An isoleucine on one strand of the target stood out at this binding site, with a phenylalanine, a proline and a tyrosine of the starting nanobody gathered around it. The target was a DUF4362 domain-containing protein from Planomicrobium sp. CPCC 101079, and the sequence shown may be a single domain of it.

Target sequence: MLDRHGELTNEERFTAFLKNVTLEKKDRINIISFTTEGDPIGNELIFDGSMIKLVVDSTKDQFGSGKVTEIMCKTIKEAESAEQIDYVLEGCNEGDGDIIVLAKWK

Starting nanobody: QVQLQESGGGLVQAGGSLRLSCAGSGRTFRFLERAWFRQAPGKEREFVSSIGWIDGRTVYRDSVKGRFTIARDNAANAVYLQMNSLKPEDTAVYYCAAIPIIGGAQYWGQGTQVTVSS

Backbone model:
């Protein structure tokens, strides 16, 4: 359970994805998160060498919208505080505002 | 950073109503799920209600269904919990939370006390 308890089950793969973005190397990563009722939500980050696509698939969420949402963003940045590290997608299309895609405890 | 502050708690007689507010401040972010949790003295923190970030889907703990209503106002960066037909067992500190798309840490307010007397 990646999102409800502040724990990552495969942090190394996420770190590798971030490194590949810095190196301008294409990569993609799939991350399963869970709703408060325990239904799975599929998340995919796809770096095409230039832009990052976020794909959120809630079609398996029994109580959700059942939609796939795709957002294109320019970059992903790390924002650190005393207790947490936030990973933020910036320069995203289709609206104003950045997206905190993942936050973890230090 | 996501910063959250609860308000609207207080003392109320059983059967009464309260409306909690959770104001977000600082930078506004898309796609944060918003939720209410509560913690009574000597007990573990428990889920109360949530509202989804894409479609506004709401979820309620069984014991509060039909009595509590969660709502969000994205323009005001705010979430509300309308609590009707309050019972003494609803007595707790209520916390709002914001939850990013992909798991990990959650963002929490400082809490607001709700006390329901019989």
């Amino acid at each position: 359970m990646l999102d409800r308890h502040g724990e990552l089950t495969n942090e190394e793969r996420f770190t590798a994805f971030l490194k590949n973005v810095t190196l301008e190397k294409k990569d993609r990563i799939n991350i399963i998160s869970f709703t408060t009722e325990g239904d799975p939500i599929g998340n995919e980050l796809i770096f095409d060498g230039s832009m990052i696509k976020l794909v959120v698939d809630s079609t398996k969420d029994q109580f959700g919208s059942g939609k796939v949402t795709e957002i294109m963003c320019k970059t992903i940045k790390e924002a650190e505080s005393a207790e947490q590290i936030d990973y933020v997608l910036e320069g995203c299309n289709e609206g104003d505002g950045d997206i905190i895609v993942l936050a973890k405890w230090k | 950073q996501v910063q959250l502050q609860e308000s609207g708690g207080g003392l109320v007689q059983a059967g009464g109503s309260l409306r909690l507010s959770c104001a977000g401040s600082g930078r506004t972010f898309r796609f944060l799920e918003r939720a209410w949790f509560r913690q009574a003295p000597g007990k573990e923190r428990e889920f109360v209600s949530s509202i989804g970030w894409i479609d506004g889907r709401t979820v309620y703990r069984d014991s509060v269904k039909g009595r509590f209503t969660i709502a969000r106002d994205n323009a005001a960066n705010a979430v509300y919990l309308q609590m009707n037909s309050l019972k003494p067992e609803d007595t707790a500190v209520y916390y709002c939370a914001a939850i990013p798309i992909i798991g990990g840490a959650q963002y929490w307010g400082q809490g607001t006390q709700v006390t329901v007397s019989s």

All structures and effects here were computational, with each outcome decided by a prediction and none by an assay. Numbering runs sequentially along each chain, without an antibody scheme. Each round mutated the template, meaning the best binder so far, and was compared with it.

## Round 1: T28N and I102A

T28N in CDR1 and I102A in CDR3 together ranked higher than the start. Position 28 only grazed the target before and after. The smaller alanine gave up the target's Leu102 but kept Ile31, Asn43 and a backbone hydrogen bond with Val101. Elsewhere, the binder's Val2 and Phe29 gained hydrophobic contacts, while its Phe31 and Trp53 lost some. Neither mutation could be credited alone, and both entered the template.

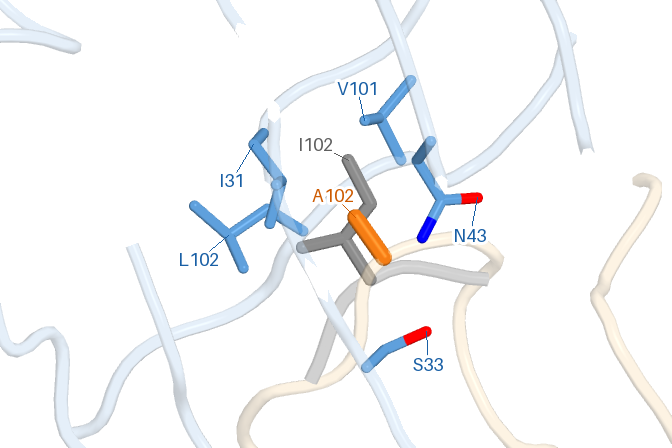
I102A near the target's Ile31, Asn43, Val101 and Leu102, with the old side chain gray, the new one orange and target residues blue. Here and below, any dashes link polar atoms that lie close in one sampled model; the discussion ignores those that don't recur across predictions.

## Round 2: E33H

E33H in CDR1 was predicted to be harmful. The glutamate had lain against the target's Thr35 and hydrogen-bonded to both the backbone and side chain of Thr36. Histidine kept only the Thr35 contact, suggesting that its ring could not replace a carboxylate able to accept both bonds. The template was unchanged.

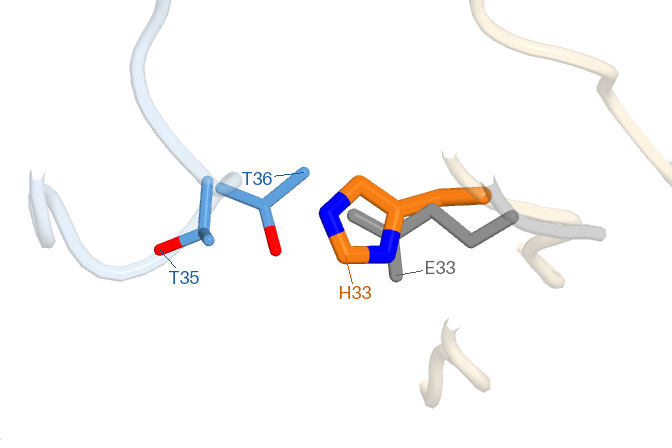
E33H beside the target's Thr35 and Thr36.

## Round 3: R57N and G104W

With R57N in CDR2 and G104W in CDR3, the design ranked far lower. Arginine had rested on the target's Phe63 and Gly64, which the shorter asparagine hardly reached. Tryptophan touched the target's Lys104 and made a backbone bond with its Ala103, but the binder's Gly103 lost its own bond there. Either mutation could have been responsible, and both were dropped.

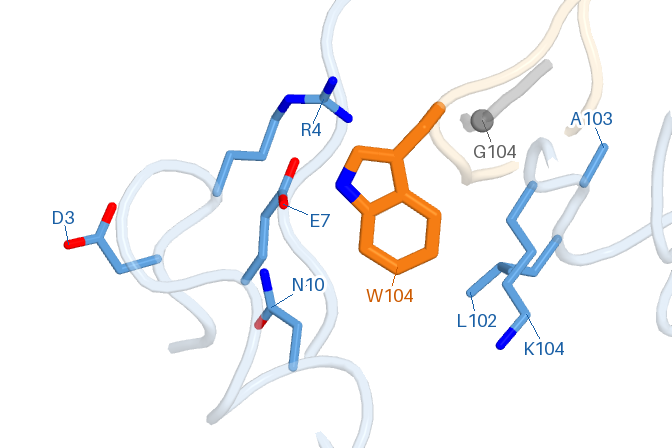
G104W near the target's Leu102, Ala103 and Lys104.

## Round 4: Q106P

Q106P in CDR3 gave what was expected to be a weaker binder. Both residues merely brushed the target's Trp105, so direct contacts did not explain the result. Proline restricts the backbone and may have repositioned the loops, since the binder's Val2 and Arg30 both lost contacts with the target's Ile100. Glutamine stayed.

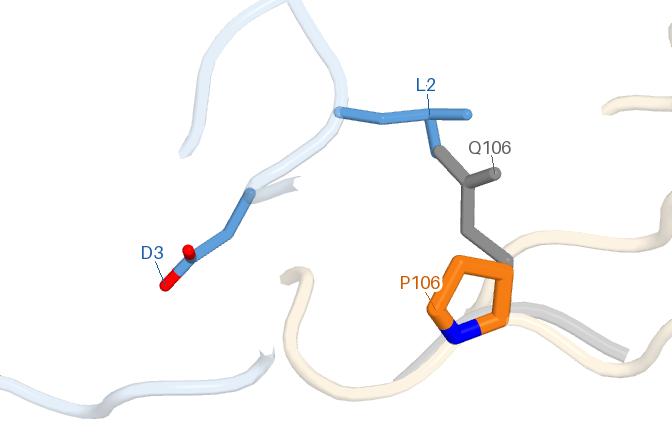
Q106P with the target's Leu2 and Asp3.

## Round 5: E33D and R57Q

The pair E33D and R57Q was predicted to be very harmful and was discarded. Aspartate retained the charge at CDR1 position 33 but, one carbon shorter, made no lasting contact with the target. In CDR2, glutamine kept the target's Gly64 and lost Phe63. Reach may have mattered at both positions, although their effects could not be separated.

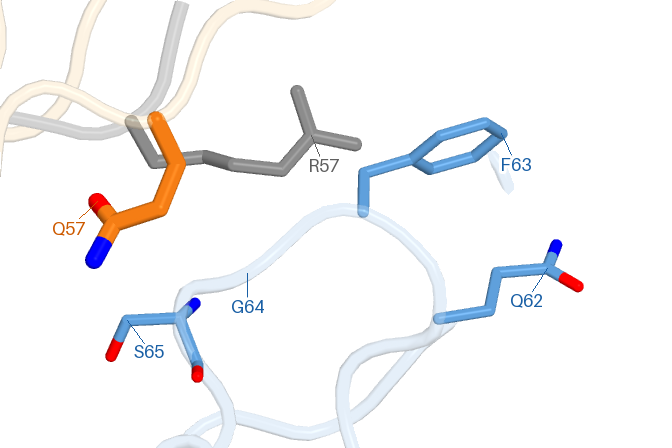
R57Q beside the target's Phe63, Gly64 and Ser65.

## Round 6: P100N

P100N in CDR3 ranked far below the template. The proline had packed against the target's Ile100 and Leu102, whereas the mutant could not be placed on the target with confidence. Proline probably supplied both a nonpolar surface and a stiff loop, and it was retained.

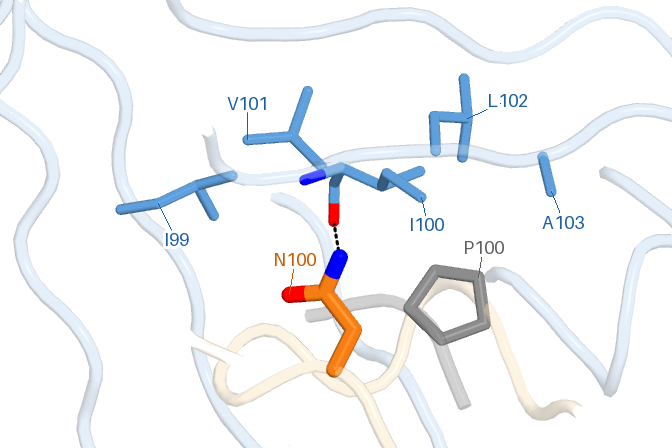
P100N with the target's Ile100, Val101 and Leu102.

## Round 7: I101P

A much weaker binder was expected from I101P in CDR3. Isoleucine had touched the target's Leu54 and Ile99 and paired its backbone with Ile100 and Val101. Proline gained a bond to the target's Asn43 but lost Leu54 and both pairings. With no amide hydrogen and little reach, it seemed poorly suited to this strand, and it was set aside.

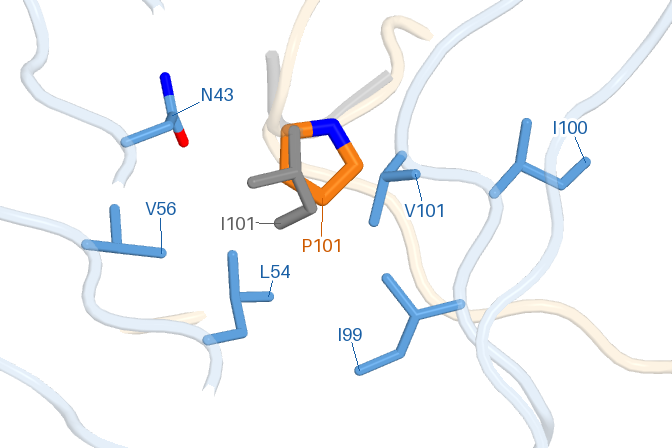
I101P among the target's Leu54, Ile99, Ile100 and Val101.

## Round 8: E33H and P100N

Combining E33H with P100N ranked lower, leaving the template in place. The binder shifted, and its His33 bonded to the target's Asp61, far from the glutamate's old threonine partners. The binder's Asn100 bonded to the backbone of the target's Ile100 but lost Leu102. The contacts left it unclear why the pair suffered less than P100N alone.

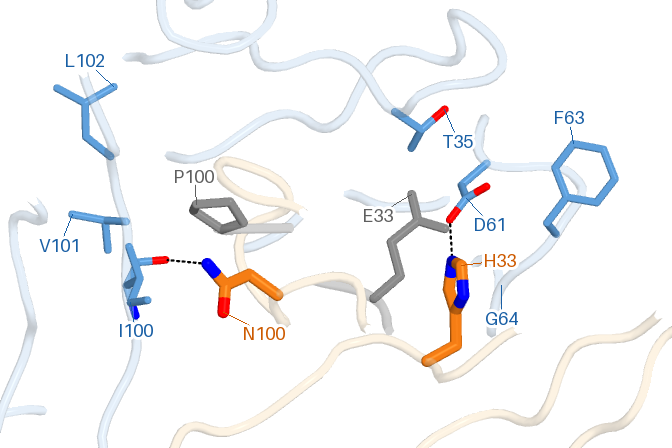
E33H and P100N with the target's Thr35, Asp61, Phe63 and Ile100.

## Round 9: A105V

A105V in CDR3 was predicted to be harmless, ranking about level with the template. Valine preserved the backbone bond with the target's Ala103 and the packing on Ala103 and Trp105, and it added Lys104. There appeared to be room for a little more bulk but no reward for it, so alanine remained.

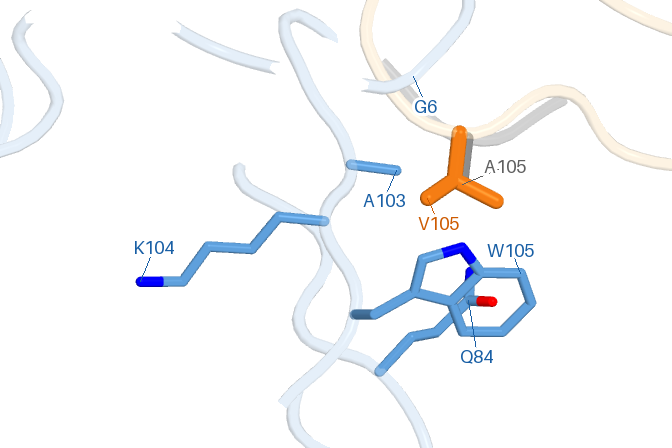
A105V against the target's Ala103, Lys104 and Trp105.

## Round 10: E33H and S50G

E33H together with S50G in CDR2 ranked far lower and was not kept. Histidine again left the target's Thr35 and Thr36 for Asp61 and Phe63, and the binder's framework Phe47 likewise traded Thr36 for Phe63. Position 50 scarcely touched the target in either form. Removing its side chain may have worsened the effect of E33H, but S50G was not tested alone.

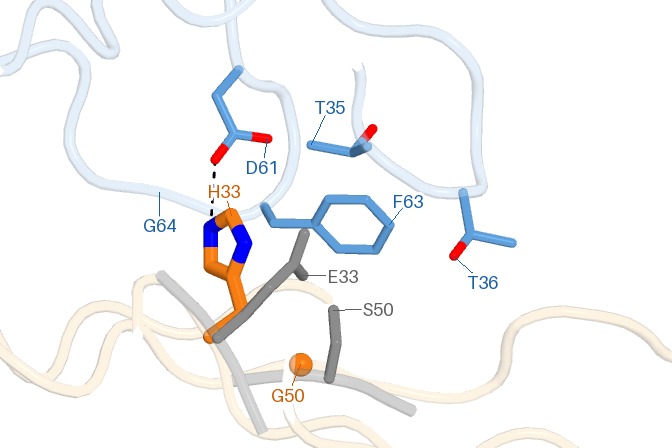
E33H and S50G near the target's Thr35, Thr36, Asp61 and Phe63.

## Round 11: N28P

N28P in CDR1 was predicted to do serious harm. Asparagine had only skimmed the target's loop from Asp96 to Asp98, and proline made no stable contact. The neighbors suffered more: the binder's Arg27 lost its salt bridge with the target's Glu90, and Phe29 came off the target's Val88. Proline probably distorted CDR1, and asparagine stayed.

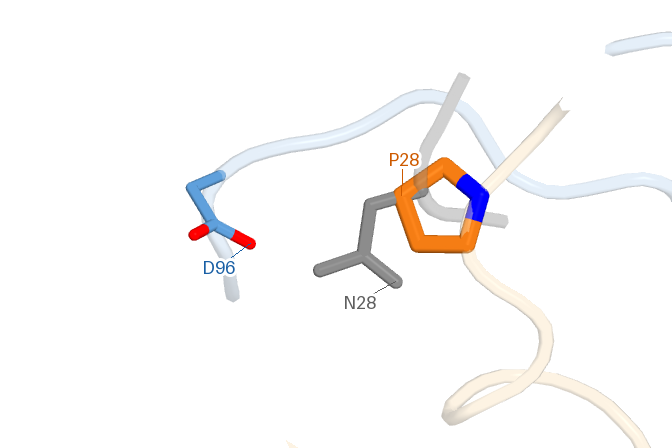
N28P near the target's Asp96.

## Round 12: I101F

I101F in CDR3 was expected to make a stronger binder. Phenylalanine kept the target's Leu54 and Ile99 and extended the packing to Val56 and Val101. Its backbone lost the bond with the target's Val101 but held those to Ser33 and Ile100 and added one to Asn43. The larger ring probably filled this hydrophobic patch better. The binder's Ser50 and Arg57 also gained polar contacts with the target's Glu37, and this design became the template.

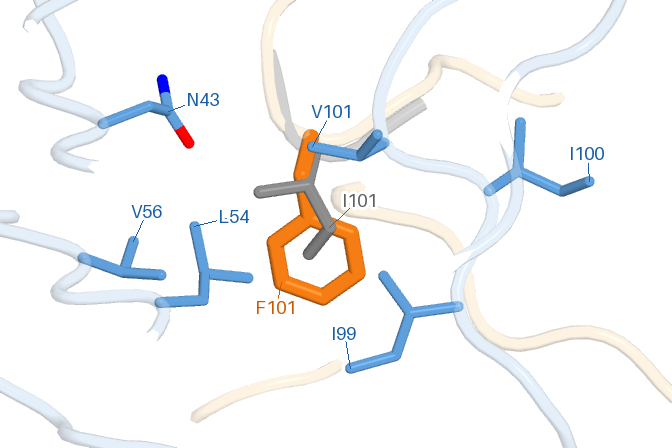
I101F among the target's Leu54, Val56, Ile99 and Val101.

## Round 13: E33H and S50G

On the new template, E33H with S50G ranked far lower, and no reliable binding position emerged. The mutations removed the groups that had hydrogen-bonded to the target's Thr36 and Glu37. The binder's Glu33 had sat close to the like-charged Glu37 of the target, but any relief of that repulsion evidently fell short. Neither mutation was adopted.

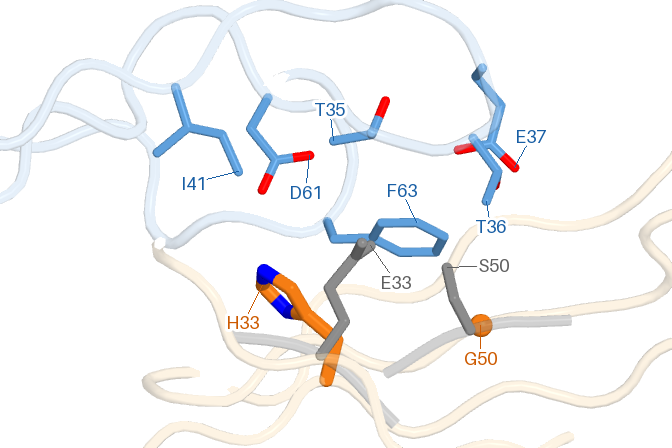
E33H and S50G with the target's Thr35, Thr36 and Glu37.

## Round 14: A35L and A102V

A35L in CDR1 and A102V in CDR3 were jointly predicted to be very harmful. Leucine reached the target's Thr36, where alanine had made no regular contact, and valine added the target's Leu102. Meanwhile, the binder's Ile99 lost the target's Thr36, and its Ser50 lost the bond to the target's Glu37. The added bulk may have displaced better contacts, so both alanines stayed.

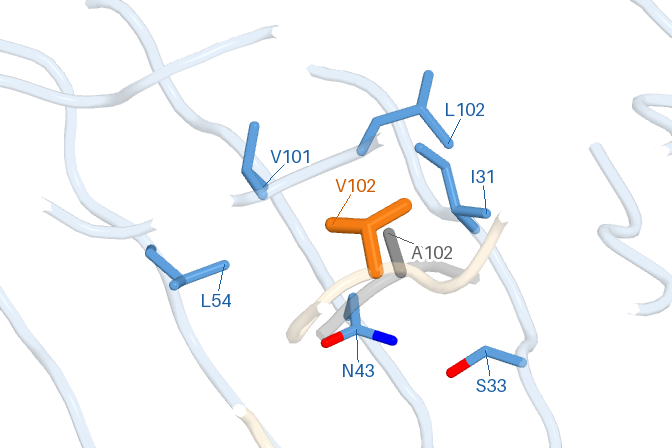
A102V near the target's Ile31, Asn43, Val101 and Leu102.

## Round 15: E33H and P100N

This time, E33H with P100N was expected to give a much weaker binder. The nanobody shifted again, with histidine bonding to the target's Asp61 in place of Thr36. Asparagine still touched the target's Ile100 but lost Leu102, and the binder's Val2, Arg30 and Phe31 all lost contacts with that isoleucine. The template stood.

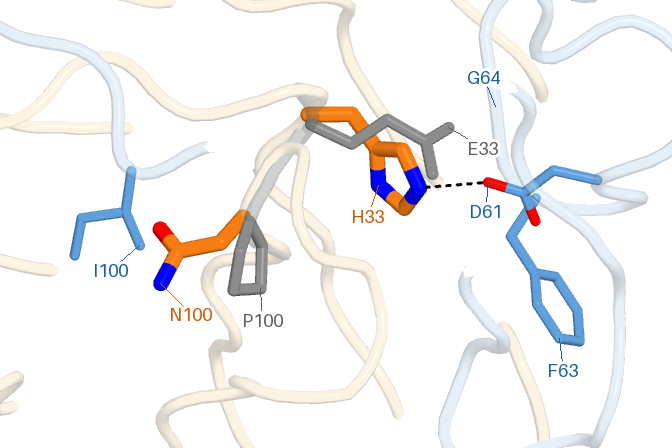
E33H and P100N near the target's Asp61, Phe63, Gly64 and Ile100, with the old binder laid onto the new pose.

## Round 16: E33H

Alone, E33H ranked far lower than the current template. As in round 2, histidine touched the target's Thr35 but made neither bond to Thr36. The binder's Ser50 and Asp55 also lost bonds to the target's Glu37 and Ser65, respectively. Glutamate was kept, and it seemed to help hold CDR2 in position too.

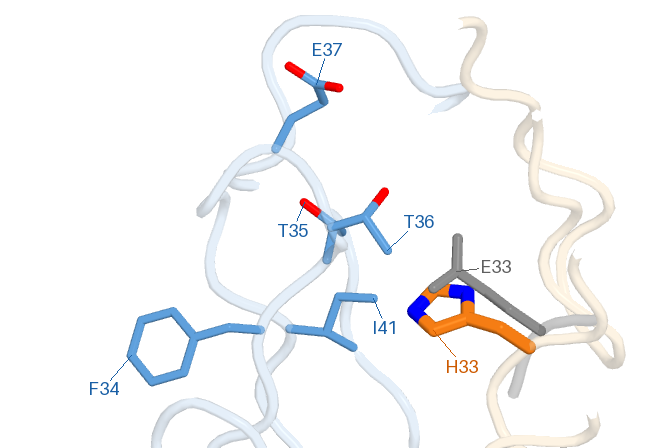
E33H beside the target's Thr35, Thr36 and Glu37.

## Round 17: R30V

R30V in CDR1 was predicted to be helpful. Arginine had hydrogen-bonded to the backbone of the target's Glu94, Asp96 and Gly97. Valine surrendered those bonds but kept the packing on Gly97 and Ile99 and the backbone pairing with Asp98 and Ile100. The binder's Asn28 gained a bond to the target's Asp96, and Phe101 recovered its bond with the target's Val101. Because branched side chains favor extended backbones, valine may have steadied the pairing. It joined the template.

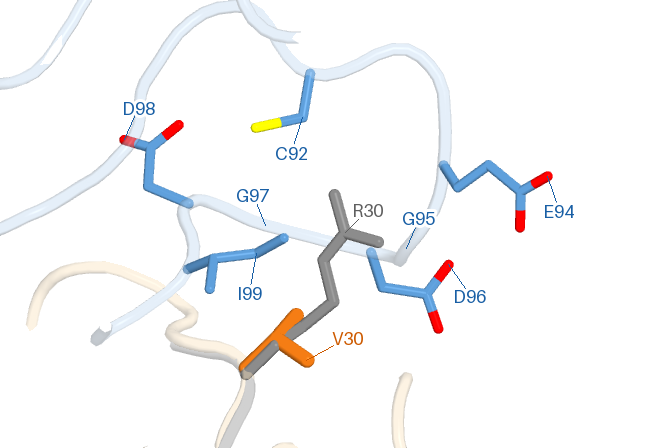
R30V along the target's segment from Glu94 to Ile99.

## Round 18: W53Y and Q106L

W53Y in CDR2 with Q106L in CDR3 ranked about the same as the template. Tryptophan had packed on the target's Ile71 and Gly95, while tyrosine lay against Asp96 and hydrogen-bonded to it. Position 106 went from a faint contact to none. The polar bond may have offset the lost packing, and neither mutation was carried forward.

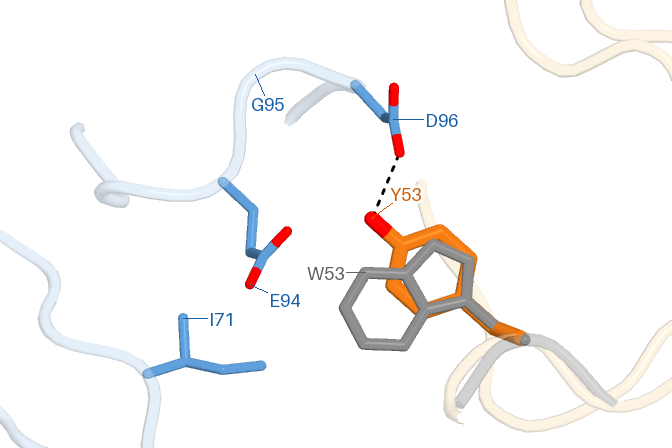
W53Y near the target's Ile71, Gly95 and Asp96.

## Round 19: R27K and I54W

R27K in CDR1 and I54W in CDR2 ranked far lower, with no dependable model of the complex. Arginine had formed salt bridges with the target's Glu90 and Asp98, and isoleucine had packed on its Val56 and Lys67. Lysine might have failed to span both acids, or tryptophan might have been too bulky. Both were dropped.

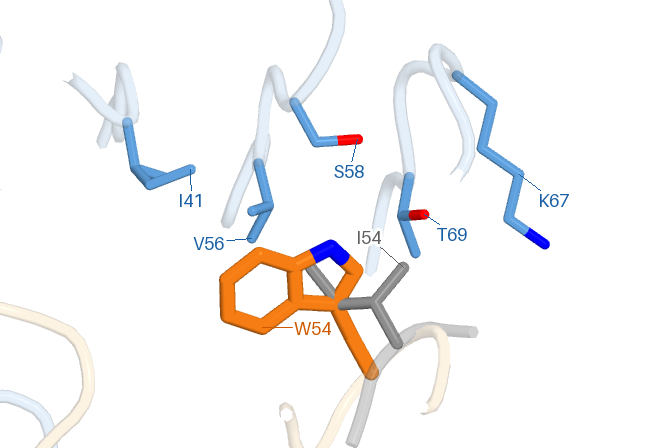
I54W with the target's Val56, Lys67 and Thr69.

## The final design

The best design came from round 17 and carried T28N, R30V, I101F and I102A. It ranked far higher than the start, and its interface was predicted with confidence.

Final nanobody: QVQLQESGGGLVQAGGSLRLSCAGSGRNFVFLERAWFRQAPGKEREFVSSIGWIDGRTVYRDSVKGRFTIARDNAANAVYLQMNSLKPEDTAVYYCAAIPFAGGAQYWGQGTQVTVSS

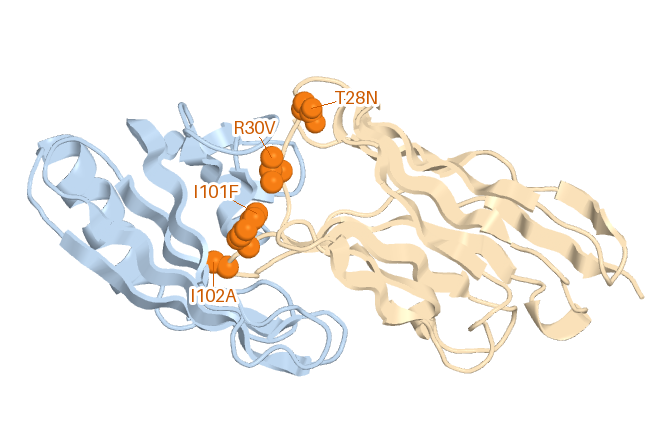
The final complex, with the target pale blue, the binder pale orange and the side chains that differ from the start as orange spheres.

## What the target wanted

The predictions favored backbone pairing along the target's Asp98 to Ala103, supported by nonpolar side chains. The binder's Val2, Phe29, Phe31, Pro100 and Tyr107 surrounded the target's Ile100. Phenylalanine at binder position 101 suited the patch formed by the target's Leu54, Val56 and Ile99, and valine at position 30 outranked arginine. Alanine sufficed at positions 102 and 105.

Among polar residues, the clearest preference was for the binder's Glu33, bonded to the target's Thr36. The binder's Arg27, facing the target's Glu90 and Asp98, and Arg57, facing Asp61 and Phe63, also appeared worth keeping, though each was changed only alongside another mutation.

The predictions disfavored histidine at binder position 33, asparagine in place of Pro100, and new prolines at positions 28, 101 and 106. Extra bulk at positions 35, 54, 102 and 104 also called for caution, although that evidence came only from paired mutations.